# Side-chain replacements in a minibinder against a DUF4262 protein

The target is a DUF4262 domain-containing protein from Alteromonadales, and the sequence used may be one domain of it. The site comprises a β-strand, the loop that follows it and several neighbouring helices, including the one at the N-terminus. The binder is a 71-residue miniprotein.

Target sequence: MNESEKKIVENIDNFDCHVTSVFDPNGVEPNFTYSTGLTKTLGVPELIVVGLSPELGHSIVNNYRDRVKAGEVFTNKEFYSDFLEGFDVTFDSVSDENKKEFLLSSVWFYEEEFEAIQLIFPTTTGVWPWDPDATESFQKLQPSLSGTGAW

Starting binder sequence: MKNLKLILILGDEKLTLESANVMYDVKRNRVAVSQEYIPPVGKFLSQGPKVVLKYIDDDGKPVVKTGNYPR

All structures and changes in binding described here come from computation, not from measurement. Each mutant carries one replacement in the binder and is compared with the template, the best design up to that point.

## Contacts with the target's N-terminal helix and Phe23

The N21F mutant's predicted affinity for the target is about the same as the template's. Binder Asn21, in a loop, only grazes target Ser4 and Lys7, whereas phenylalanine lies against Lys7. A ring can rest on the aliphatic part of a lysine, but this contact appears to add little, and the starting design remains the template.

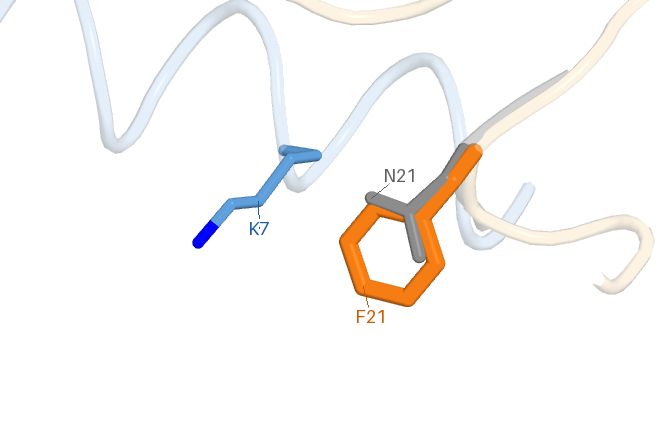
N21F beside target Lys7; close-ups show the old side chain in gray, the new one in orange and target residues in blue. These views use one predicted model apiece and draw its polar contacts as dashes; the text follows the consensus of the predictions, so the two can differ.

If the binder acquires L6F, the complex is predicted to be less stable. Leu6, on the binder's first strand, packs against target Phe23, while phenylalanine finds no lasting contact. Both side chains are hydrophobic, so the larger, more rigid ring probably has the wrong shape.

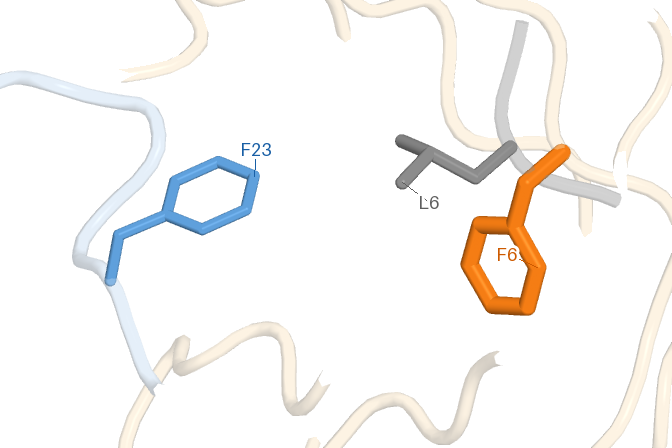
L6F with target Phe23.

A20L is predicted to make the mutant a looser binder than the template. Alanine and leucine both touch target Glu3 from this loop position, but the mutant loses the packing of binder Met23 on target Ser4. The extra bulk may disturb the fit against the target's N-terminal helix.

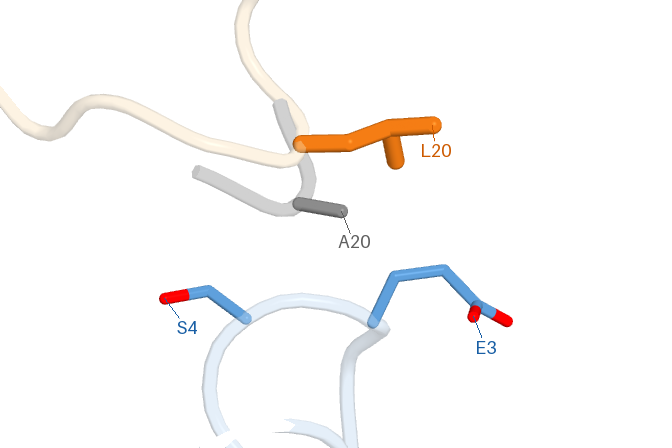
A20L with target Glu3 and Ser4.

## The binder's helix and the flanks of the site

The Y37K mutant's predicted affinity increases greatly, and it becomes the template. Tyr37, in the binder's helix, has no consistent target contact, and lysine only brushes target His58. The larger changes lie elsewhere: binder Leu45 now packs on target Phe23, binder Val51 reaches target Pro25, and the backbone of binder Val22 hydrogen-bonds to target Ser4, while binder Gln35 releases target Val19. The benefit may therefore be indirect, with a flexible polar side chain letting the binder settle differently.

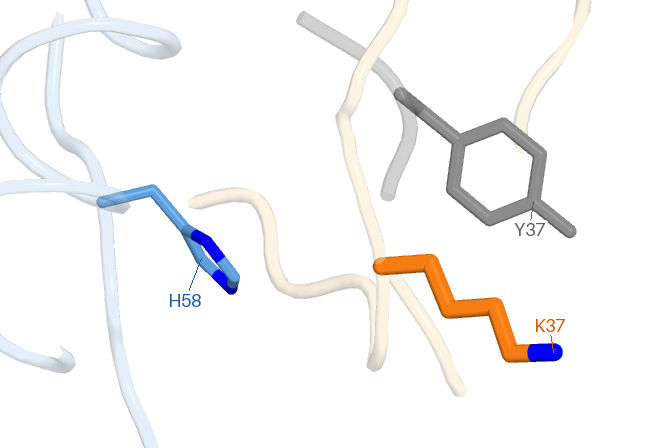
Y37K near target His58, with the old binder superposed on the new pose.

With R30F, the modelled complex is far less stable. Arg30, on the binder's fourth strand, packs against target Val22, Phe32 and Phe102, forms a salt bridge with target Glu101 and hydrogen-bonds to that residue's backbone. Phenylalanine keeps only the Val22 contact and otherwise lies against target Asp24 and Glu29. Binder Arg28 also stops packing on target Glu101 and Leu104. Arginine seems suited here because it combines a long stem for packing with a positive, hydrogen-bonding tip.

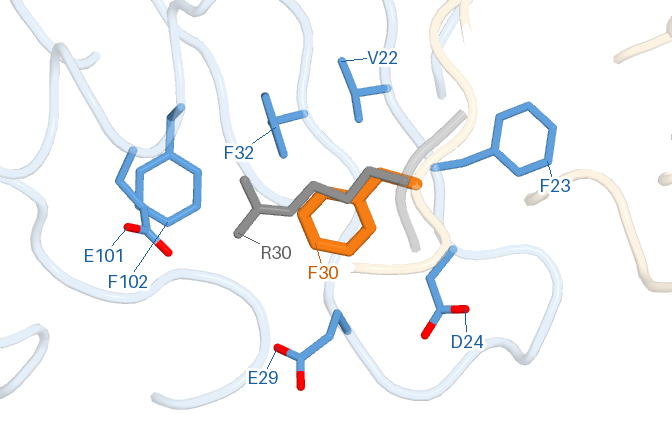
R30F with target Val22, Asp24, Glu29, Phe32, Glu101 and Phe102.

A20E is expected to loosen binding greatly relative to the template. Where alanine packs on target Glu3, glutamate brings a like charge close to it. Binder Gln35 regains target Val19, but the contacts of binder Val22 with target Ser4 and binder Leu45 with target Phe23 disappear. Repulsion plausibly adds to the cost of size suggested by leucine.

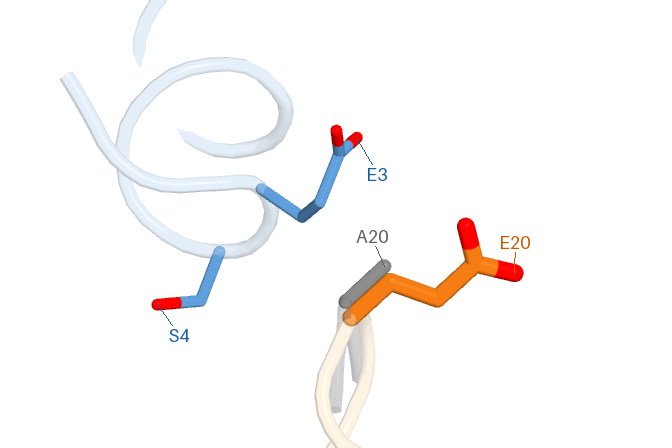
A20E with target Glu3 and Ser4.

The L45F mutant's computed affinity decreases sharply. Leu45, in the binder's helix, rests on target Phe23, but phenylalanine makes no stable contact, and binder Val51 loses target Pro25. New contacts elsewhere, including binder Tyr69 on target Pro54, do not compensate. As at position 6, a ring apparently cannot occupy the space that suits leucine.

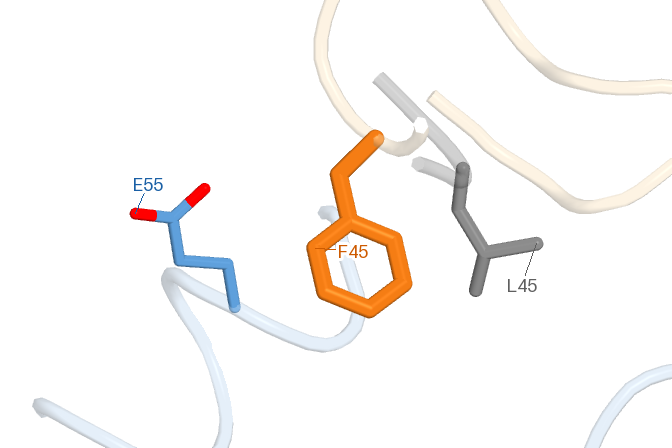
L45F with target Glu55, the old binder superposed on the new pose.

## The binder's strands

Assuming the binder acquires V51T, the complex is predicted to be much less stable. Val51, on the binder's fifth strand, packs against target Phe23 and Pro25, whereas the mutant cannot be placed reliably on the target. Threonine nearly matches valine in shape but exchanges a methyl for a hydroxyl, which suggests that this position needs to be nonpolar.

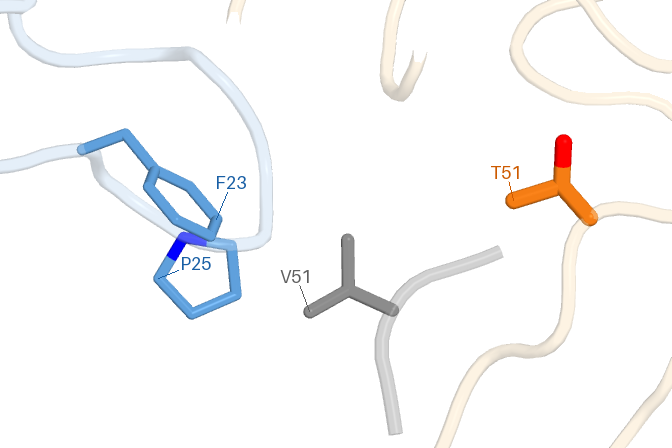
V51T with target Phe23 and Pro25, the mutant superposed on the template's pose.

V33Y leaves predicted binding neither tighter nor looser. Binder Val33 pairs its backbone with that of target Ser21 and packs against the same residue. Tyrosine preserves both interactions and also reaches target Phe23. The position evidently has room for a ring, but the replacement is not kept.

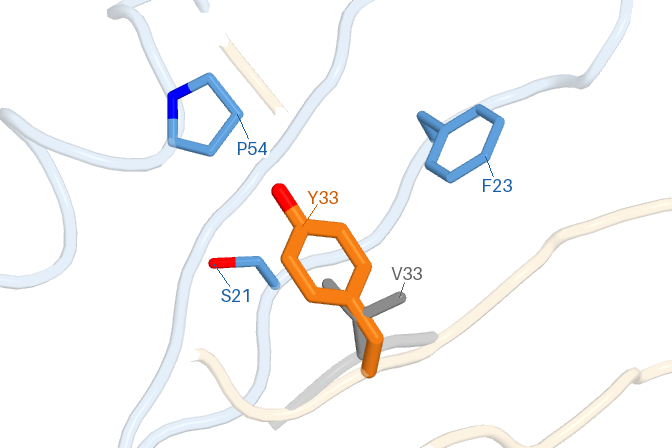
V33Y with target Ser21, Phe23 and Pro54.

The V22H mutant's predicted affinity falls steeply. On the binder's third strand, histidine keeps the backbone hydrogen bond that valine makes to target Ser4, so the local contact does not explain the result. Farther away, binder Leu6 leaves target Phe23 and binder Arg28 stops packing on target Glu101 and Leu104, while binder Tyr69 gains contacts. Valine, which favors strands, may be supporting the binder's own fold.

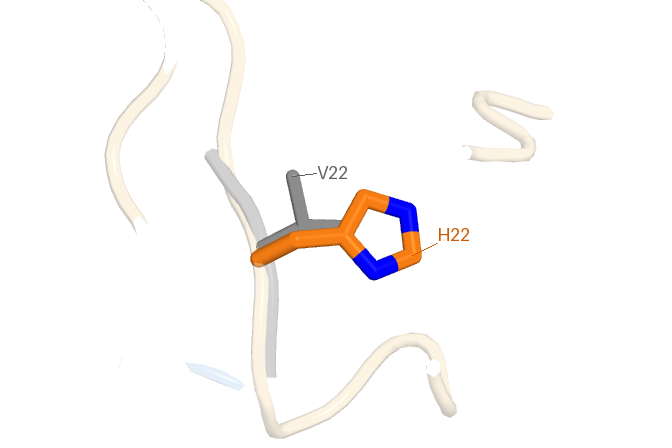
V22H, with no target residue near enough to be drawn.

With L8K, the complex is expected to be far less stable. Leu8, on the binder's first strand, makes only marginal contact with target Phe23, yet the mutant has no dependable modelled position on the target. A charge here may disrupt the nonpolar surroundings of Phe23 or the binder's core.

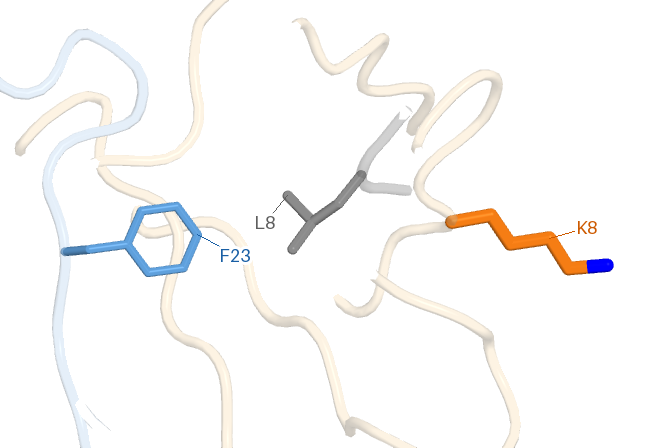
L8K with target Phe23, the mutant superposed on the template's pose.

V33L is expected to leave the binder about as tight as the template. Like tyrosine, leucine retains the backbone pairing and packing of binder Val33 with target Ser21 and adds contact with target Phe23. The similar results suggest that the backbone matters more here than side-chain size. The template still carries only Y37K.

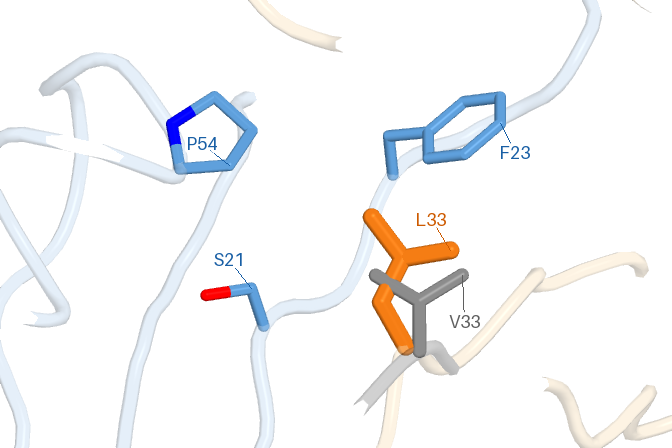
V33L with target Ser21, Phe23 and Pro54.

## Along the target's strand and its adjoining loop

The Y69F mutant's predicted affinity increases, and it becomes the template, retaining Y37K. In the binder's C-terminal loop, both rings pack on target Phe23 and Gly27, and both residues pair their backbone with target Pro25. Removing the hydroxyl costs a hydrogen bond to target Asn31. Elsewhere, binder Val33 gains target Phe23 and binder Gln35 gains target Asn11 and His18, while the backbones of binder Ser19 and Val22 release target Ser4. A fully nonpolar ring may suit the surface around Phe23 better, since a hydroxyl must shed water to make its bond.

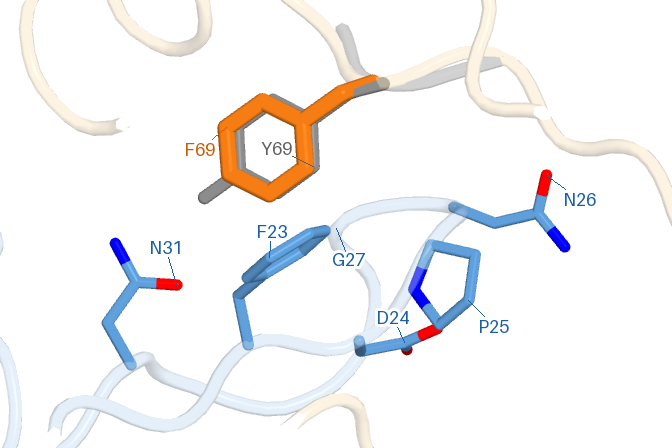
Y69F with target Phe23, Pro25, Gly27 and Asn31.

If the binder acquires S34N, the modelled complex is about as stable as before, and the replacement is not kept. Ser34, on the binder's fourth strand, skims target Lys7, His18 and Val19. Asparagine hydrogen-bonds to target Ser4 and His18 and packs on the latter, but binder Glu36 stops packing on target Lys7. The new bonds may simply substitute for bonds to water.

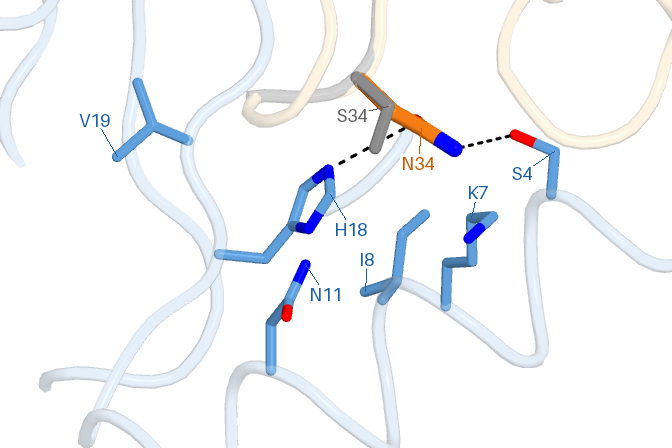
S34N with target Ser4, Lys7, His18 and Val19.

## Around the binder's helix and fourth strand

V41I is predicted to make the binder looser than the template. Val41, in the binder's helix, scarcely reaches target Phe23, whereas isoleucine packs on target Phe23 and Pro54 and makes a backbone hydrogen bond to target Glu55. However, binder Val33 loses target Phe23, and binder Gln35 loses target Asn11 and His18. The added carbon seems to improve local contact at the expense of the fit along the strand.

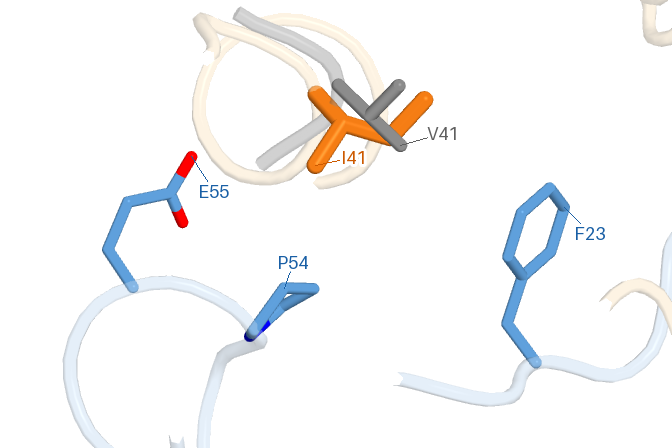
V41I with target Phe23, Pro54 and Glu55.

The P39K mutant's predicted affinity is essentially maintained, and the template is unchanged. Pro39, in the binder's helix, lies at the fringe of target Glu55 and His58, and lysine only grazes Glu55. No salt bridge forms despite the opposite charges, perhaps because the lysine stays in solvent.

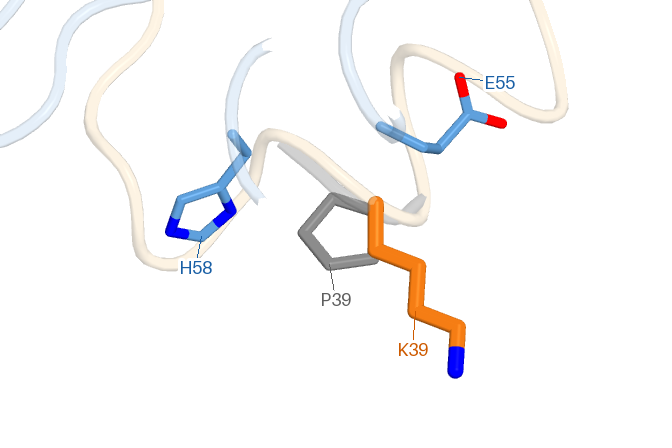
P39K with target Glu55 and His58.

With V31K, the complex is predicted to be far less stable. Val31, on the binder's fourth strand, pairs its backbone with target Phe23 and packs against both Phe23 and Pro25. The mutant yields no trustworthy arrangement with the target. Lysine probably forces a charge into a nonpolar patch and may also weaken the strand pairing.

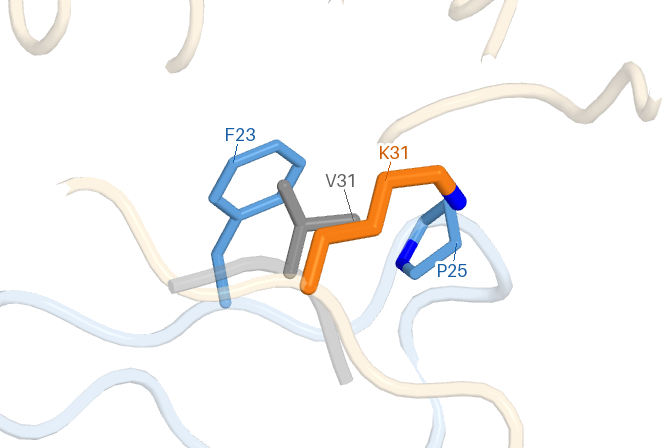
V31K with target Phe23 and Pro25.

I38L is expected to loosen binding relative to the template. Ile38, in the binder's helix, fits against target Val19, Ser21, Pro54 and His58. Leucine holds none of these contacts consistently, and binder Gln35 loses target His18. Because the side chains are isomers, the position of the branch is the likely cause.

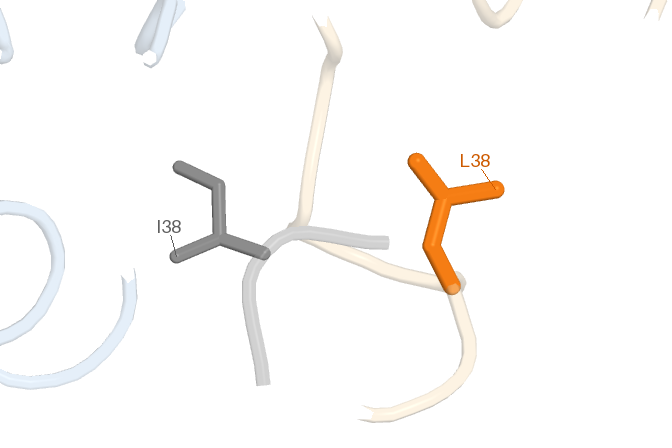
I38L, with the old binder superposed on the new pose and no target residue near enough to be drawn.

The A20E mutant, now built on the template containing Y69F, has a lower predicted affinity, though the drop is smaller than before. Glutamate packs on target Glu3 as alanine does, but binder Val33 shifts from target Phe23 to Ser21, and binder Gln35 loses target Asn11 and His18. With leucine also unfavorable, small size seems to be the main requirement.

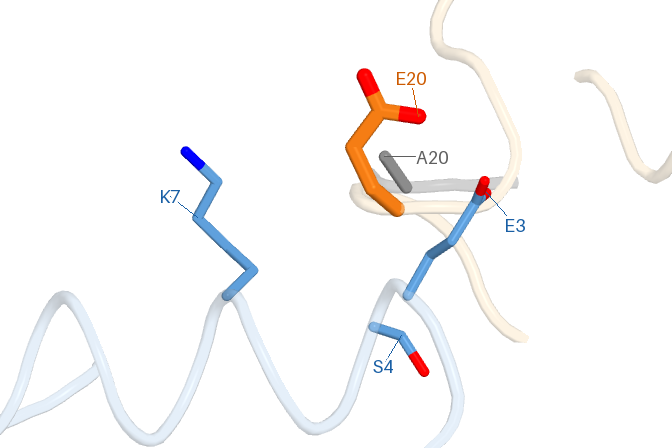
A20E with target Glu3, Ser4 and Lys7.

## What the target wants from a binder

The best design combines Y37K and Y69F. It is predicted to bind far better than the starting design, and its interface is modelled with confidence.

Final binder sequence: MKNLKLILILGDEKLTLESANVMYDVKRNRVAVSQEKIPPVGKFLSQGPKVVLKYIDDDGKPVVKTGNFPR

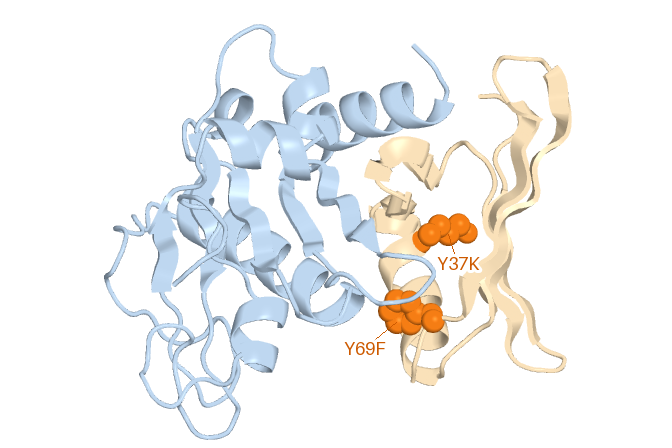
The final complex, with the target in pale blue, the binder in pale orange and side chains that differ from the start as orange spheres.

The predictions favor a binder that pairs with the target's strand and surrounds target Phe23 with well-fitted nonpolar side chains. Binder Val31, Val33 and Gln35 make backbone hydrogen bonds to target Phe23, Ser21 and Val19, respectively. Around Phe23 and Pro25, the preferred binder residues are leucine at 6, 8 and 45, valine at 31, 41 and 51, and phenylalanine at 69.

On the flanks, the predictions favor binder Arg30 against target Glu101 and its aromatic neighbours, binder Ile38 between the target's strand and His58, and a small binder residue at 20, beside target Glu3. Lysine is preferred to tyrosine at binder position 37, and valine to histidine at 22, probably for indirect reasons. Binder positions 21, 33, 34 and 39 tolerate the replacements tried without clear gain.

The changes to avoid are polar or charged groups at binder positions 8, 31 and 51, rings at 6, 30 and 45, and added bulk at 20 and 41. Extra contacts at a replaced residue do not by themselves improve predicted binding, especially when the rest of the interface shifts to accommodate them.